# Substitutions in a minibinder for a HIT domain-containing protein

The starting design is an 87-residue helical minibinder. Its second and third helices lie against a strand region and a neighbouring helix of the target, a HIT domain-containing protein from Betaproteobacteria.

Target sequence: MAGNGTPDLRCPLCTGEGGTLLARTRNWHVVLAAEHDYPAFTRVIWNAHVAEMSELGAADRDELMRVVLAVEQTQRAVLAPDKVNLASFGNVVPHLHWHVIPRWRDDRHFPEPVWGRAADGRDVAVEARRAWVAARLPSYLEALVRGVNRLLAPGA

Starting design: GDEEDDRIDRRYRRRGGRLSPADRRYLQRRLRRLQRENSRLIRFVLRLFQKLSPEEQKKLEKFFQKIYRKQGKILMKFLRIQRMLSQ

Co-folded model of the target and the binder:
Amino acid sequence: MAGNGTPDLRCPLCTGEGGTLLARTRNWHVVLAAEHDYPAFTRVIWNAHVAEMSELGAADRDELMRVVLAVEQTQRAVLAPDKVNLASFGNVVPHLHWHVIPRWRDDRHFPEPVWGRAADGRDVAVEARRAWVAARLPSYLEALVRGVNRLLAPGA
Amino acid sequence: GDEEDDRIDRRYRRRGGRLSPADRRYLQRRLRRLQRENSRLIRFVLRLFQKLSPEEQKKLEKFFQKIYRKQGKILMKFLRIQRMLSQ
């Protein structure tokens, strides 16, 4: 079982950021993923090399999920997607991270997961949606960073 | 800086999405600078939140909003360059 909290130099999430860094604390960081079709594809990554949610104590699990939900809420507020997907896999990189992905009925893969089969005959709509989201990235990133940084308060 | 980024972007587009070795080296240095600037802003915000009460944080909301807007501009430059380097 990997993920006992000791850094693994072969783990890309121990040695790298996992995307474009948006916010970082002692316990977690948030990145934008490099996904062309999904410009607002966001990851919440636990800093320590831990493989499973249940390896975290209750307070750490709560902290991580508050960040995941802050990202989801920001996506809903700024981008108004048809759905937000929340997923934690780790088969390739067994280091705890959550994908937070805004979805539209006209995106590349809807209703399939973004790792599933792409829909046929949507190229024009897909590019229009991708461009629409990309144009809103400045507003999304500003709101997202604001939203997750509010979680830094010491519990007033 | 931004002017050189723009000149390189125009060459990149004219050349069908290809970068000369010199342009690639410049953009790689540029990307590292932007990454450091972004990291510095992230650390600055973290240190301020550790020292400020929730009431002080609320009073400084417009100040924080300016920092987040500056970070957003850095991030958009970073993503532009990253896209060119990914070809």

All structures and binding effects here come from computation, not experiment. Each candidate makes one substitution in the baseline, the best binder so far. Residues belong to the binder unless marked as the target's.

## Q71→Y

Q: In helix 3, Q71 hydrogen-bonds to the backbone of target L22 and touches target V145. What does tyrosine do here?

A: It is predicted to impair binding severely. No reliable bound arrangement emerges, probably because the ring cannot reproduce the amide's backbone bond in the same space.

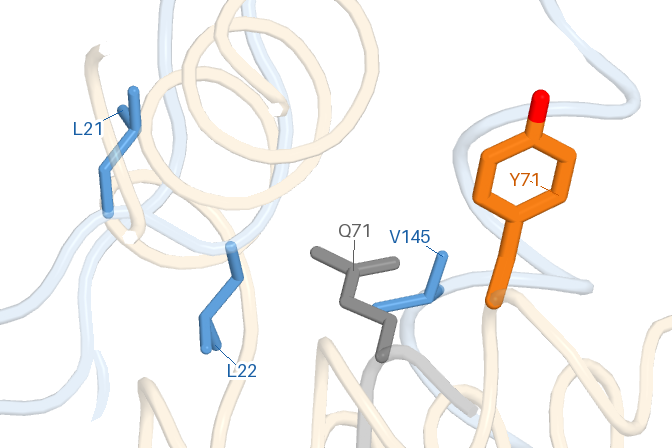
Q71→Y overlaid on the baseline pose, with the old side chain gray, the new one orange and target L21, L22 and V145 blue. Throughout, dashed lines are the polar contacts of just the one model drawn; the discussion ignores those that don't recur across predictions.

## I42→M

Q: I42, in helix 2, rests against target L21 through R24. How does methionine compare?

A: This substitution is predicted to be very harmful, leaving the binder's placement uncertain. A longer, flexible chain may fit the strand less well than compact, branched isoleucine.

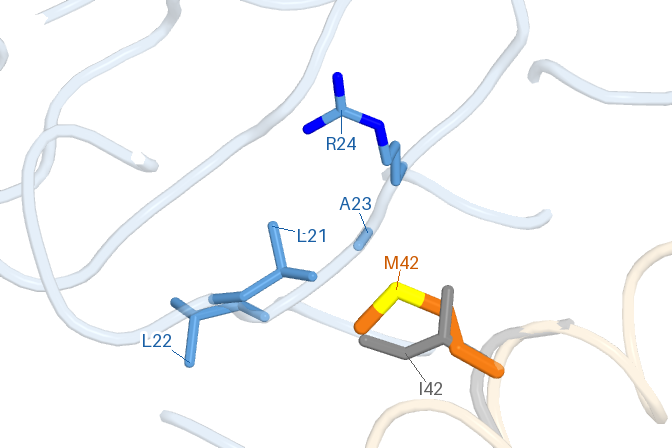
I42→M overlaid on the baseline pose beside target L21 through R24.

## N38→Y

Q: N38, in helix 2, hydrogen-bonds to the backbone of target L21. What happens with tyrosine?

A: The candidate is predicted to bind far worse and has no dependable pose. The backbone bond likely needs a short polar side chain.

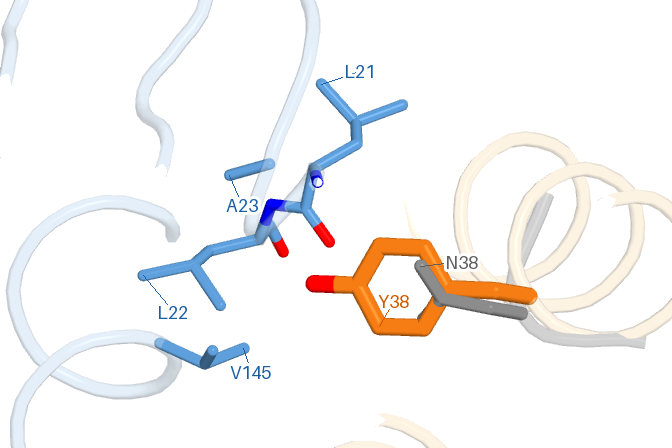
N38→Y overlaid on the baseline pose near target L21, L22, A23 and V145.

## Q57→W

Q: Q57, in helix 3, only grazes target A153 and P154. What follows from placing tryptophan there?

A: Tryptophan is predicted to impair binding greatly. It and F49 contact target A153, and Q82 bonds to target T20, but I42 loses target L22 and A23, and L75 loses target L141. Bulk at the edge may disturb the central packing.

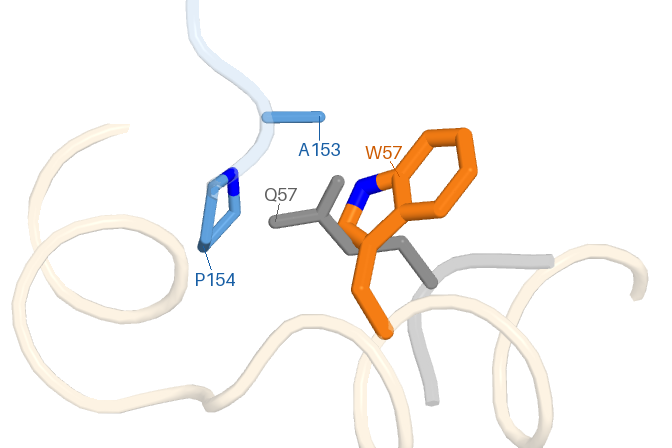
Q57→W beside target A153 and P154.

## R43→D

Q: R43, in helix 2, has no lasting contact with the target. Does reversing its charge matter?

A: Aspartate is predicted to be helpful and joins the baseline. It makes no stable contact either, while L46 gains target T25 and F49 loses target N149. These contacts do not explain the gain, though a negative charge may suit the region around target R24.

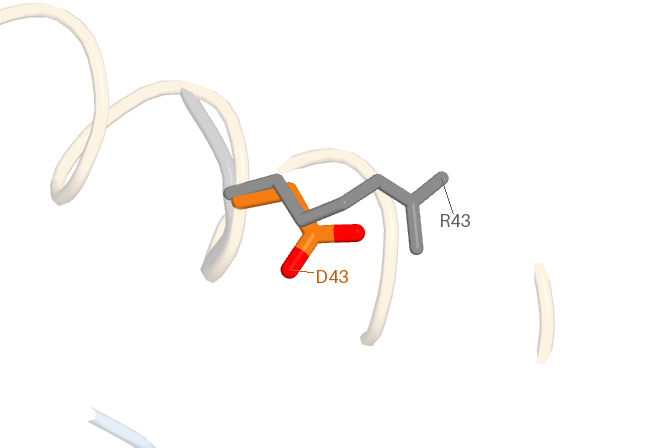
R43→D, with no target residue near enough to draw.

## I42→A

Q: I42 now touches target L21, L22 and A23. What if it shrinks to alanine?

A: The change is predicted to be very harmful. A42 reaches only target L21, and the binder shifts. F49 leaves target L152, E61 loses its salt bridge to target R150, and Y68 loses its hydrogen bond to target N149. Isoleucine's fit apparently helps position the whole binder.

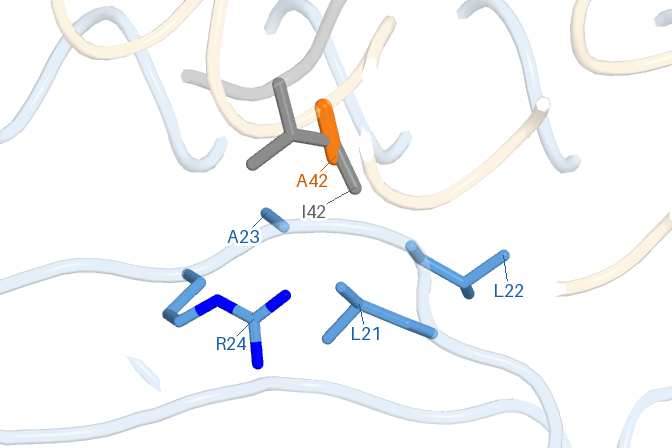
I42→A beside target L21 through R24.

## L46→Q

Q: L46, in helix 2, lies against target T25 and L152. How does polar glutamine fare?

A: It is predicted to be harmless but no better, so the baseline keeps leucine. Q46 merely brushes target R24, T25, R26 and L152, suggesting that close packing here contributes little.

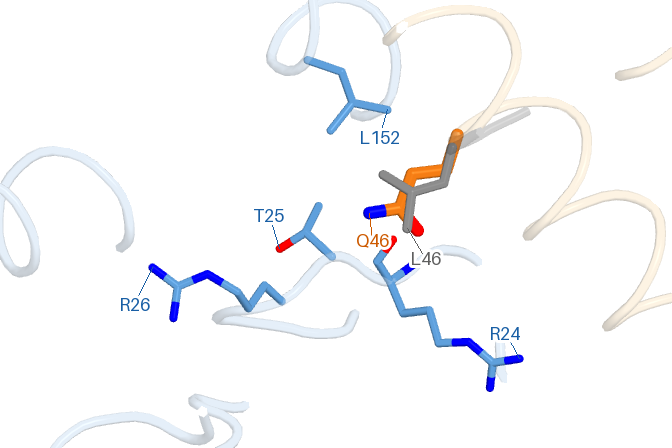
L46→Q near target R24, T25, R26 and L152.

## I42→E

Q: What happens when glutamate replaces I42 against target L21, L22 and A23?

A: Glutamate is predicted to impair binding sharply, and no trustworthy pose results. It lacks isoleucine's shape, and burying its charge on this nonpolar patch is probably costly.

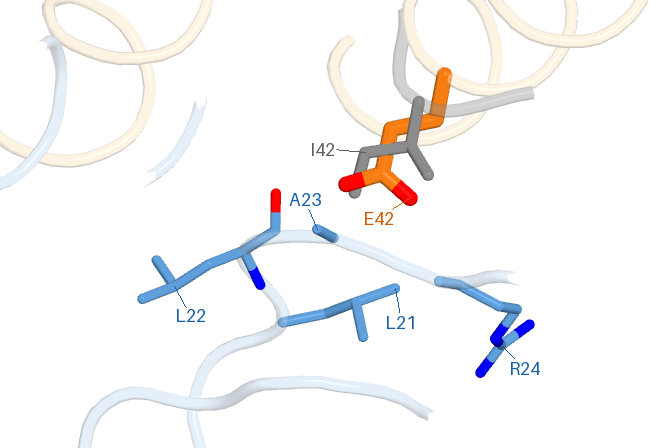
I42→E overlaid on the baseline pose beside target L21 through R24.

## V45→Y

Q: V45, in helix 2, lightly touches target N149 and L152. What does tyrosine's longer reach do?

A: It is predicted to be harmful. Y45 contacts and hydrogen-bonds to target N149, and F49 gains target A153, but I42 loses target L22 and A23, and L46 loses target T25. The ring may lever helix 2 away from the strand.

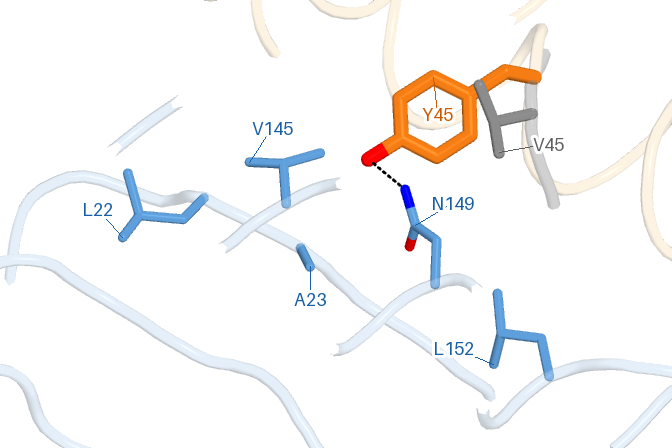
V45→Y among target L22, A23, V145, N149 and L152.

## Y68→W

Q: Y68, in helix 3, lies across target V145, R146 and N149, hydrogen-bonding to the last. How does tryptophan compare?

A: The swap is predicted to impair binding. W68 touches the same three residues without the hydrogen bond, which suggests that tyrosine's hydroxyl matters.

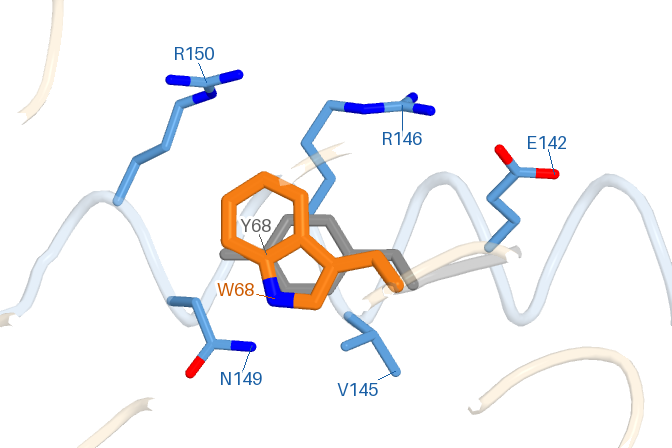
Y68→W beside target E142, V145, R146, N149 and R150.

## F78→I

Q: F78, in helix 3, leans on target T20. What comes of using isoleucine?

A: Isoleucine is predicted to improve binding and is carried forward. I78 scarcely reaches target T20, but Q82 now hydrogen-bonds to that threonine. Removing the ring may make room for this polar partner.

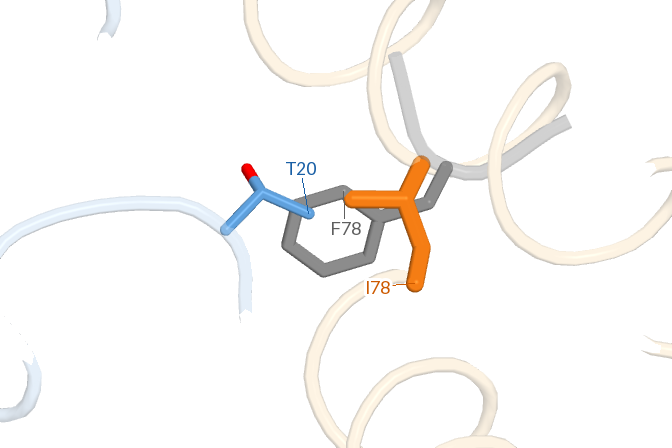
F78→I beside target T20.

## G72→V

Q: G72, in helix 3, makes no consistent target contact. What changes with valine?

A: The substitution is predicted to be helpful and enters the baseline. V72 nestles against target P138, L141 and E142, probably filling a gap. Replacing flexible glycine may also steady the helix.

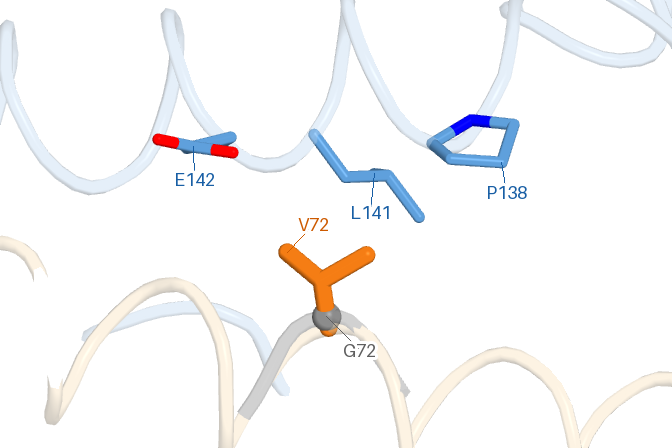
G72→V beside target P138, L141 and E142.

## L46→V

Q: L46 still touches target T25 and L152. Does shortening it to valine matter?

A: Predicted binding is essentially unchanged, and the baseline stands. V46 keeps only target L152, while Q57 picks up target A153. Leucine's full reach again seems dispensable.

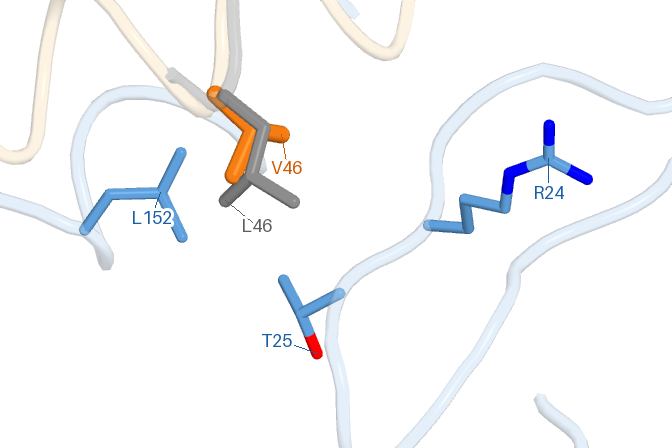
L46→V near target R24, T25 and L152.

## V72→W

Q: V72 contacts target P138, L141 and E142. What does tryptophan do in its place?

A: It is predicted to be harmful, so valine stays. W72 keeps target P138 and E142 and bonds to the proline's backbone, but misses target L141. V45 and F49 lose target N149 and L46 loses target L152, although I42 gains target R24 and F49 gains target A153. The ring is probably too large for the gap.

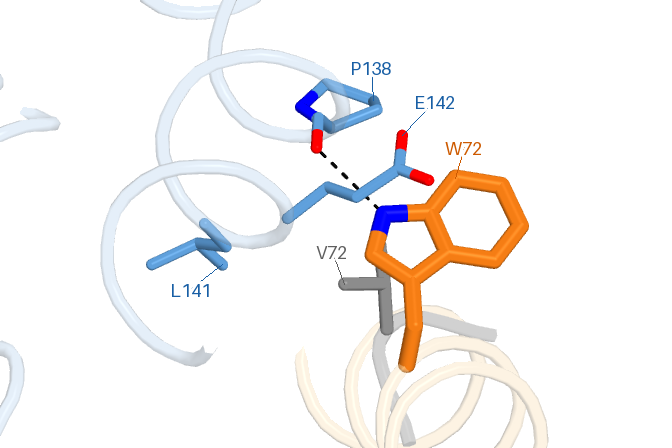
V72→W beside target P138, L141 and E142.

## L46→Q alongside I78 and V72

Q: With I78 and V72 in the baseline, what happens when glutamine replaces L46 against target T25 and L152?

A: Glutamine is again predicted to be harmless, and is not adopted. Q46 touches target L152, Q57 gains target A153 and L79 gains target T20, while Y68 loses its bond to target N149. These changes may roughly cancel.

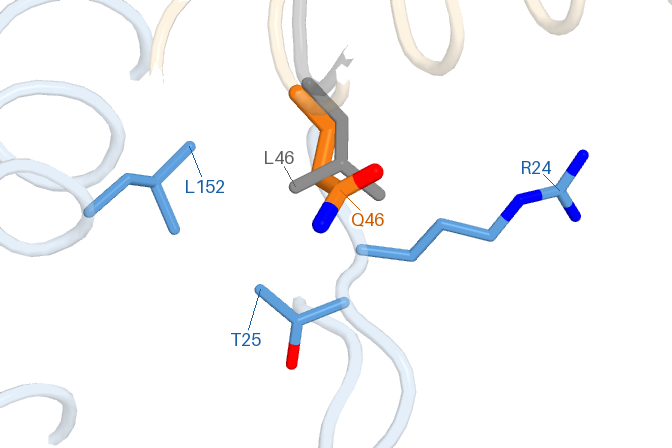
L46→Q near target R24, T25 and L152.

## R43→D, F78→I and G72→V together

The best design carries these three substitutions. It is predicted to bind far better than the start, with a confidently modelled interface.

Final design: GDEEDDRIDRRYRRRGGRLSPADRRYLQRRLRRLQRENSRLIDFVLRLFQKLSPEEQKKLEKFFQKIYRKQVKILMKILRIQRMLSQ

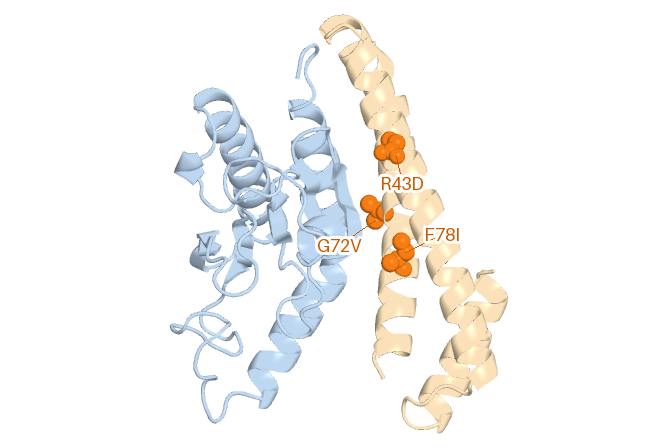
The final complex, with the target pale blue, the binder pale orange and R43→D, G72→V and F78→I as orange spheres.

## What this target wants

Along the target's strand, the predictions favor amides at N38 and Q71, which bond to the backbone of target L21 and L22, and isoleucine at 42. Along the target's helix, they favor Y68 for both packing and hydrogen bonding, and a small hydrophobic residue such as valine at 72. L75, M76 and L79 extend the nonpolar surface and R69 pairs with target E142, though none of these is varied.

At the edges, the predictions prefer aspartate to arginine at 43, where it forms a salt bridge with target R24 in the final model. They also prefer isoleucine to phenylalanine at 78, with Q82 bonding to target T20. Position 46 accepts leucine, valine or glutamine.

The predictions argue against tyrosine at 38, 45 or 71, tryptophan at 57, 68 or 72, and methionine, alanine or glutamate at 42. Even where a larger ring adds contacts of its own, it tends to cost others, so fit appears to count for more than size.